Designing a nanobody against a DUF4242 protein

How does a binder grip a surface where tryptophan, prolines and exposed backbone lie among charges of both signs? That was the problem posed by this site on the DUF4242 domain-containing protein of Ramlibacter algicola. Every structure and change in binding described here was computed, not measured.

The target sequence was: MPRFVIERDIPHLGQWTPTDLQAASRTSCGVLQAMGPQVQWVHSYVTGDKMYCVYQAADEELVREHARRGGFPANAVNRILSVIDPTTAETQPA

The starting nanobody, numbered sequentially rather than by an antibody scheme, was: QVQLQESGGGLVQPGGSLRLSCIASGRTGSIVQMGWFRQVPGKERTFVSGILLRIDITYYVNSVKGRFTISRDRAKNTVYLQMNSLKPEDTAVYYCAADVSEDSGPYWGQGTQVTVSS

Predicted complex (target, then binder):
């Protein structure tokens, strides 16, 4: 199943309280429960003014539908083609 | 396809109050985030306050915390900025912004002037 990185522009996101993050997370989970298994939240990175979310979904439209239902911005949605890390320096490509 | 119209700006003395309104029209059902930005001539637009509409999370730049309150009327597709204890440094053109779930960038209003001076 394809993976996507979603950028969400949320000014002052870094000042959100744990209660705010919990409320947003509960809303996302509720929407995901209603949408079924073709869209799944992997994790998100919270930064000063931007959230980077990683989702697994059958297509980009499901990611955008989740954002619409949950009330989240989806300023950019990019398909993840590969992931690299330090072990990539040690692995020969096929 | 969202249009935003601000109102409520004007001239006010230091310590005074104003309430700005932003009415959204068009495909308002897709709006997920709204907020206020301000611009002083010769500077970039800066963030003032924002709200996530579904869960009502509100956030403010530090310089306006405790003085400004963002709120909304779900029935009227309207967001308000109540500005109390106004200072000369709050003088700016105030812009309403809205993000929709399907688009990459915000929609902007045309702005409303707020002037705080004696």
């Amino acid at each position: 199943m394809p993976r996507f990185v979603i950028e969400r522009d949320i000014p002052h996101l870094g000042q959100w309280t744990p209660t705010d993050l919990q409320a947003a997370s509960r809303t996302s989970c509720g929407v995901l429960q209603a949408m079924g298994p073709q869209v799944q939240w992997v994790h998100s990175y919270v930064t000063g003014d931007k959230m980077y979310c990683v989702y697994q979904a059958a297509d980009e439209e499901l990611v955008r539908e989740h954002a619409r239902r949950g009330g989240f911005p989806a300023n950019a949605v990019n398909r993840i083609l590969s992931v690299i890390d330090p072990t990539t320096a040690e692995t020969q490509p096929a | 396809q969202v249009q935003l119209q601000e109102s409520g700006g004007g001239l006010v003395q230091p310590g005074g109050s104003l309430r700005l309104s932003c009415i959204a029209s068009g495909r308002t059902g897709s709006i997920v985030q709204m907020g206020w930005f301000r611009q002083v001539p010769g500077k970039e637009r800066t963030f003032v306050s924002g709200i996530l509409l579904r869960i009502d999370i509100t956030y403010y730049v530090n310089s306006v915390k405790g003085r400004f309150t963002i709120s909304r009327d779900r029935a009227k597709n309207t967001v308000y900025l109540q500005m109390n204890s106004l200072k000369p440094e709050d003088t700016a053109v105030y812009y309403c912004a809205a993000d929709v779930s399907e688009d990459s960038g915000p929609y902007w209003g045309q702005g409303t002037q707020v002037t705080v001076s004696s």

We began in the binder's CDR3 with D99->E and S104->L. D99 had grazed the target's D9, P73 and N75, and the backbone of S104 had hydrogen-bonded to N75. Predicted binding was weaker. E99 bonded to N75 but sat near the like-charged D9, while binder positions 102 and 104 lost their backbone bonds to target R64 and N75. Those costs may have outweighed the gain.

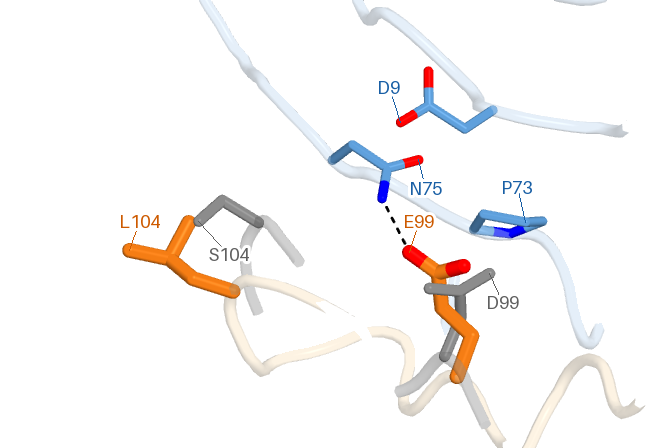
D99->E and S104->L beside target D9, P73 and N75, with old side chains gray, new ones orange and target residues blue. In every panel, a dashed line is a polar contact in that particular model; the text follows the consensus of the predictions, so the two can differ.

From the start again, the same two residues near target N75 underwent D99->Y and S104->T. This was computed to be unfavorable. Y99 lay against target P11, which apparently did not repay the loss of the same backbone bonds.

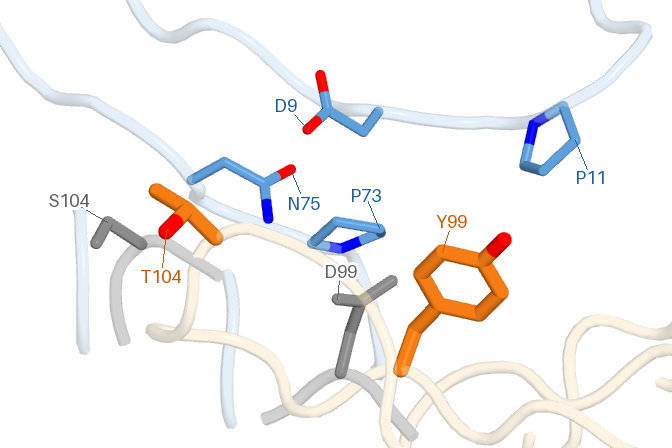
D99->Y and S104->T with target D9, P11, P73 and N75.

The third step paired D99->E with S104->T at that spot. Predicted binding was about unchanged, and the starting design stayed. E99 again bonded to target N75 near D9, and binder S101 gained a backbone bond to target A74. In these pairings, threonine seemed better tolerated than leucine at 104, and glutamate better than tyrosine at 99.

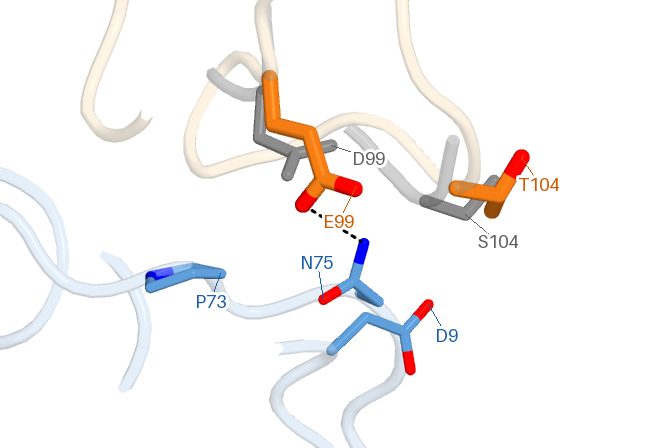
D99->E and S104->T with target D9, P73 and N75.

Next came I31->V in CDR1 and R54->K in CDR2. I31 had no lasting contact, while R54 lay along target R69, G70 and G71, bonding to the backbone of R69. The variant was predicted to bind more tightly and became the best design so far. V31 stayed out of contact, K54 kept only the glycines, and binder I55 reached target A23 and F72. Lysine may have let the loop settle, though neither mutation was tested alone.

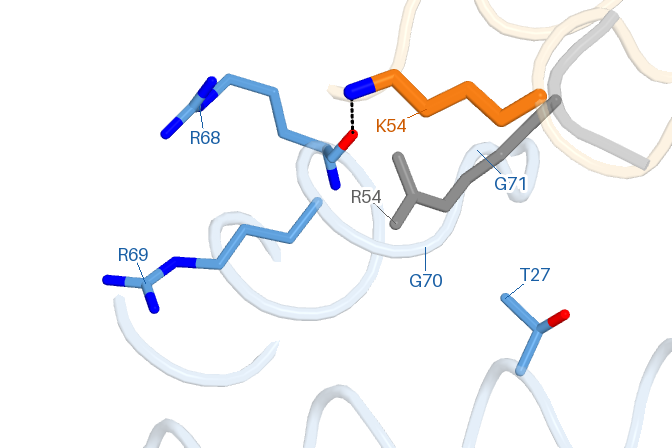
R54->K with target R69, G70 and G71.

Y59->A in CDR2 and S104->F followed. Y59 had covered target I10, P11 and W16, and S104 still held N75 through its backbone. The modelled interaction got weaker. A59 only brushed target P11 and H12, and F104 found no steady partner, so both positions probably gave up contacts for little return.

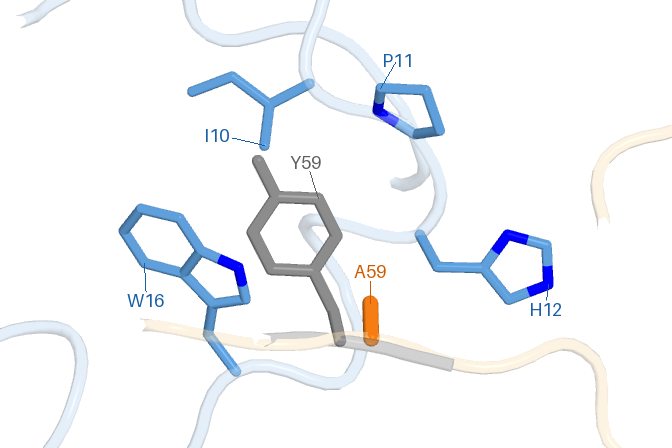
Y59->A with target I10, P11, H12 and W16.

The sixth step combined I57->L in CDR2 with S101->V and E102->Y in CDR3. On the target, I57 had touched W16 and D20, S101 had met A67 and R68 and bonded to R64, and E102 had skimmed R64 and R68. The set was predicted to stabilize the complex and was carried forward. L57 kept the same partners. V101 rested on target A67 and paired backbone to backbone with A74. Y102 lay against R64 and A74 and bonded to the backbone of R64, while binder D103 gained a backbone bond to target N75. Closer packing along CDR3 was a plausible cause.

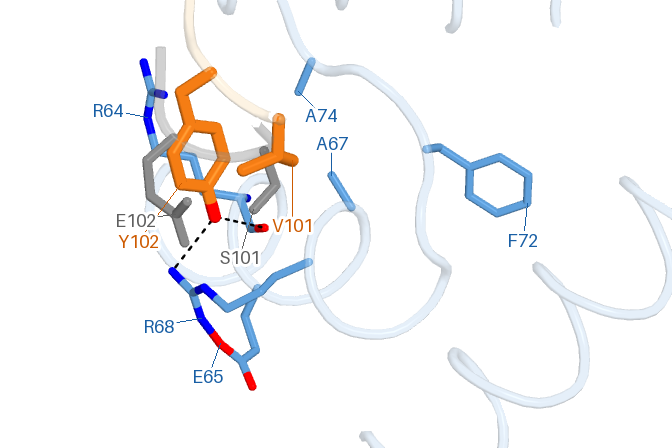
S101->V and E102->Y with target R64, A67, R68 and A74.

Then came I55->F in CDR2, where isoleucine touched target T27, and G105->Y in CDR3, where glycine had no steady contact. Predicted binding was far weaker. The complex could not be placed reliably, so contacts offered no explanation.

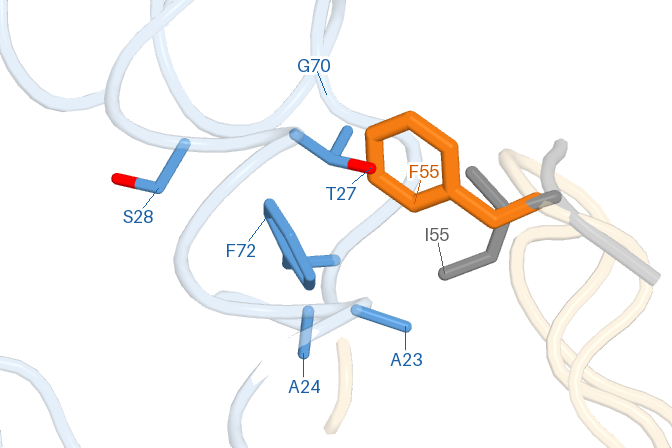
I55->F, laid onto the earlier design's pose, with target A23, A24, T27 and F72.

The eighth step made D99->Q and S104->K. By now D99 had no steady partner, and S104 merely grazed target N75. The pair was computed to be favorable and gave the new best design so far. Q99 leaned on target P73 and hydrogen-bonded to N75, while K104 only brushed D9 and N75. Glutamine may have offered glutamate's reach without its repulsion from D9, although the lysine's charge could also have helped.

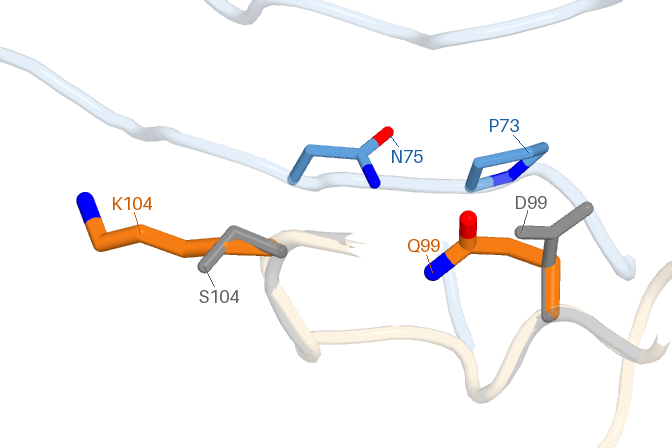
D99->Q and S104->K with target P73 and N75.

I55->L, Y59->H and Y102->W were tried together. On the target, I55 had touched T27, Y59 had touched H12 and W16, and Y102 had held R64 and A74. Predicted binding hardly moved, and the mutations were not kept. L55 added target A24 and F72, H59 hydrogen-bonded to W16 and D20, and W102 traded A74 for R68. Extra contacts thus brought no clear predicted gain.

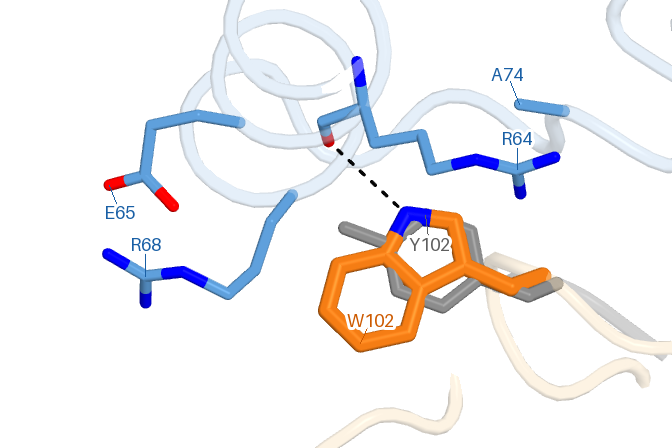
Y102->W with target R64, R68 and A74.

The tenth step made D103->L and K104->N. The backbone of D103 had bonded to target N75, and K104 had lain loosely by D9 and N75. The variant was predicted to bind more weakly. L103 kept the bond and N104 still grazed N75, so the contacts left this largely unexplained.

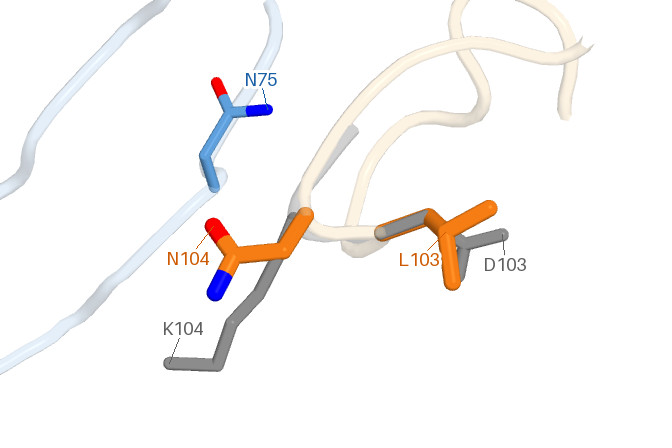
D103->L and K104->N with target N75.

Next were Q33->I in CDR1 and V101->Q. Q33 had bonded to the backbone of target D9, and V101 had held A67 and A74. The pair was predicted to destabilize the complex. I33 met target I10 and P73, and Q101 added bonds to the backbones of A67 and F72. But the bond to D9 was gone, as was the one from binder Y102 to target R64, and such losses may have dominated.

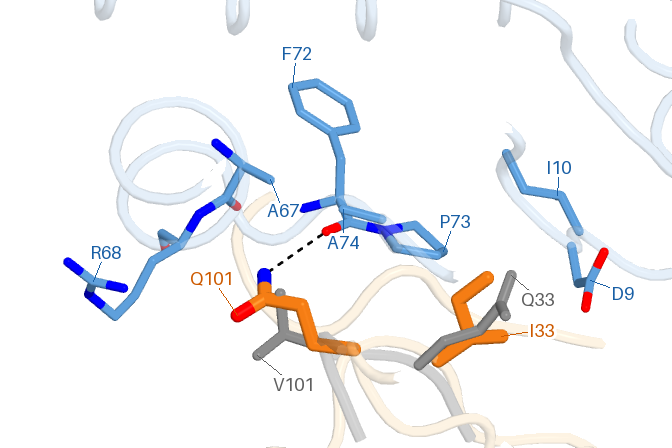
Q33->I and V101->Q with target D9, I10, A67, F72 and P73.

I55->V and Y59->D revisited the residues facing target T27, H12 and W16. The modelled interaction stayed about level, so the best design so far stood. V55 added target A23 and F72, while D59 left W16 and hydrogen-bonded to H12. Gains and losses may have cancelled.

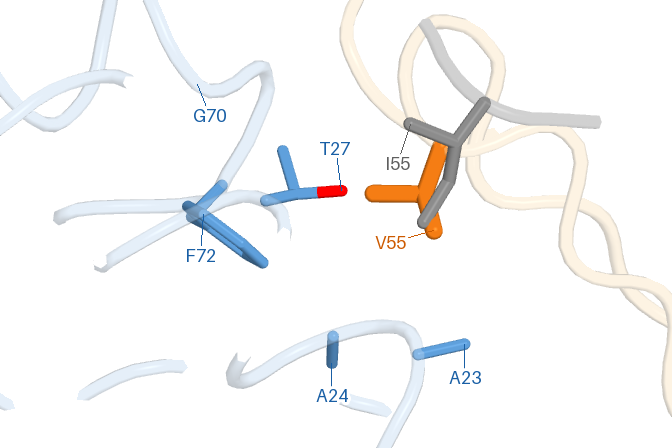
I55->V with target A23, T27 and F72.

Y59->N and D103->P then altered the ring against target H12 and W16 and the residue whose backbone held N75. This was computed to be strongly unfavorable. N59 kept W16, but P103 lost contact, and binder Y102 lost its bond to target R64 and its packing on A74. Proline, rigid and lacking an amide hydrogen, may have distorted CDR3.

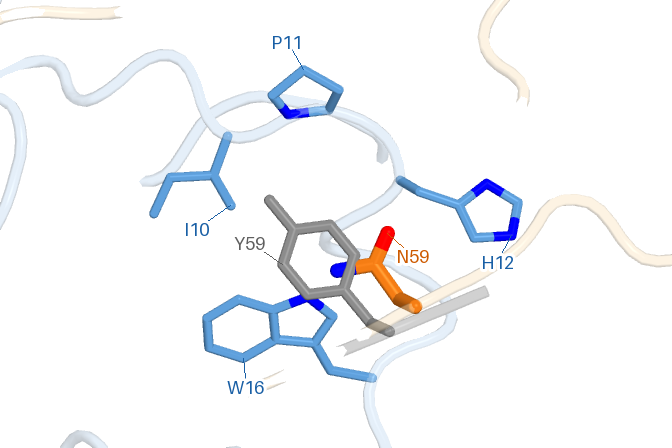
Y59->N with target I10, P11, H12 and W16.

V101->L and Y102->F changed the pair lying on target A67, R64 and A74. Predicted binding was much the same, and neither was adopted. Both new residues reached target R68, and the backbone pairing with A74 survived. F102 made no bond to R64, suggesting that the tyrosine hydroxyl was dispensable in this combination.

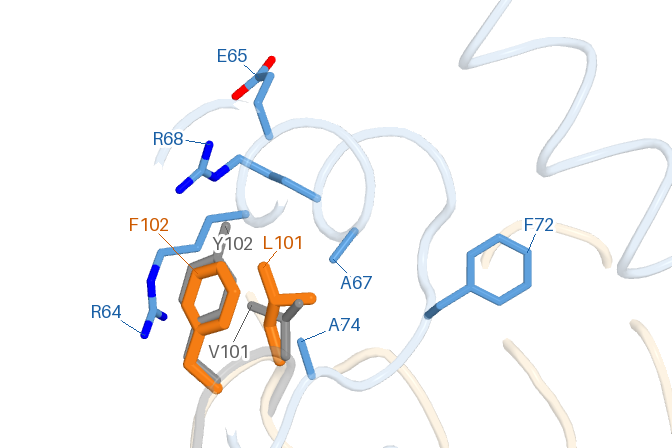
V101->L and Y102->F with target R64, A67, R68 and A74.

The following step made Y59->L, facing target H12 and W16, and V101->W, facing A67 and A74. The modelled interaction got far weaker. L59 kept both partners. W101 retained the backbone pairing but moved onto target R64 and R68, and binder Y102 lost its hold on R64 and A74. The bulky indole probably displaced its neighbor.

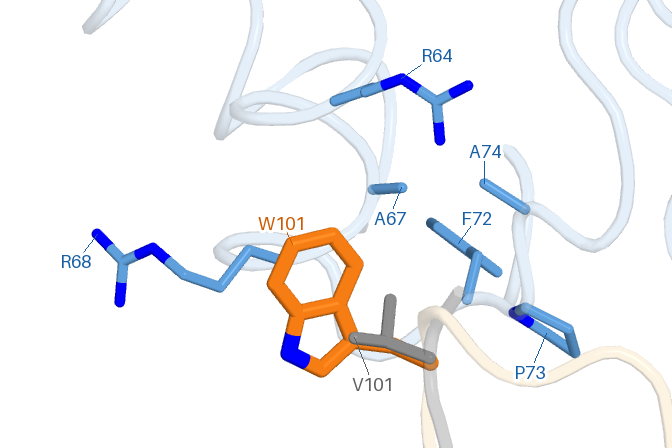
V101->W with target R64, A67, R68 and A74.

V32->S in CDR1 came with Y59->F and K104->R. On the target, V32 had nestled against G71, F72 and P73, Y59 had covered H12 and W16, and K104 had skimmed D9 and N75. The variant was predicted to bind far more weakly. No reliable arrangement emerged, so blaming the loss of valine's nonpolar contact was only a guess.

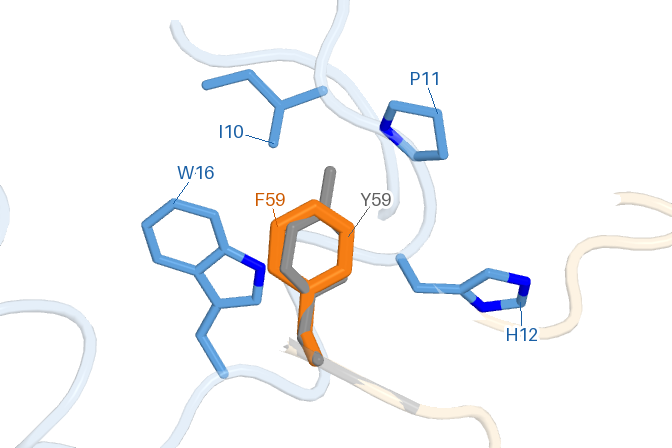
Y59->F with target I10, P11, H12 and W16.

The best design overall came from the eighth step and carried I31->V, R54->K, I57->L, D99->Q, S101->V, E102->Y and S104->K. It was predicted to bind far more tightly than the start, with a confidently modelled interface.

Its sequence was: QVQLQESGGGLVQPGGSLRLSCIASGRTGSVVQMGWFRQVPGKERTFVSGILLKIDLTYYVNSVKGRFTISRDRAKNTVYLQMNSLKPEDTAVYYCAAQVVYDKGPYWGQGTQVTVSS

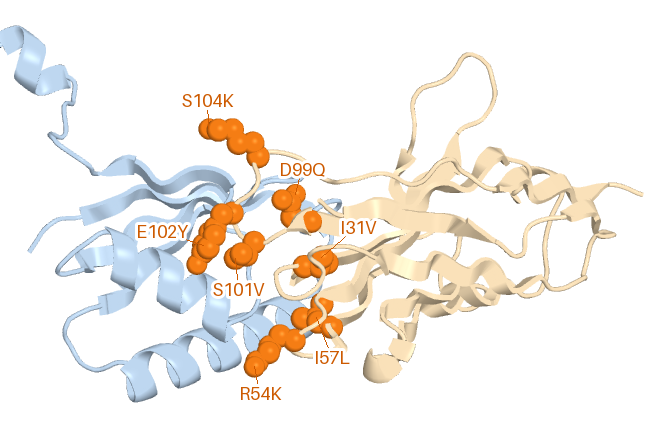
The final complex, with the target pale blue, the binder pale orange and side chains that differ from the start as orange spheres.

So what did this target want? The predictions favored a CDR3 whose backbone bonded to target A74 and N75, with a neutral amide at binder position 99, a modest aliphatic side chain at 101 and an aromatic ring at 102. They favored designs that kept binder V32 against target G71 to P73, binder Q33 bonded to target D9, and leucines at binder positions 52 and 57 on target W16, with framework phenylalanines covering target P11. Tyrosine served at binder position 59, though hydrogen-bonding histidine or aspartate was tolerated alongside an aliphatic change at 55.

The predictions argued against proline at binder position 103, tryptophan at 101, serine at 32, and large rings at 55 and 105 together. Since those mutations all came in combinations, each warning remained an inference.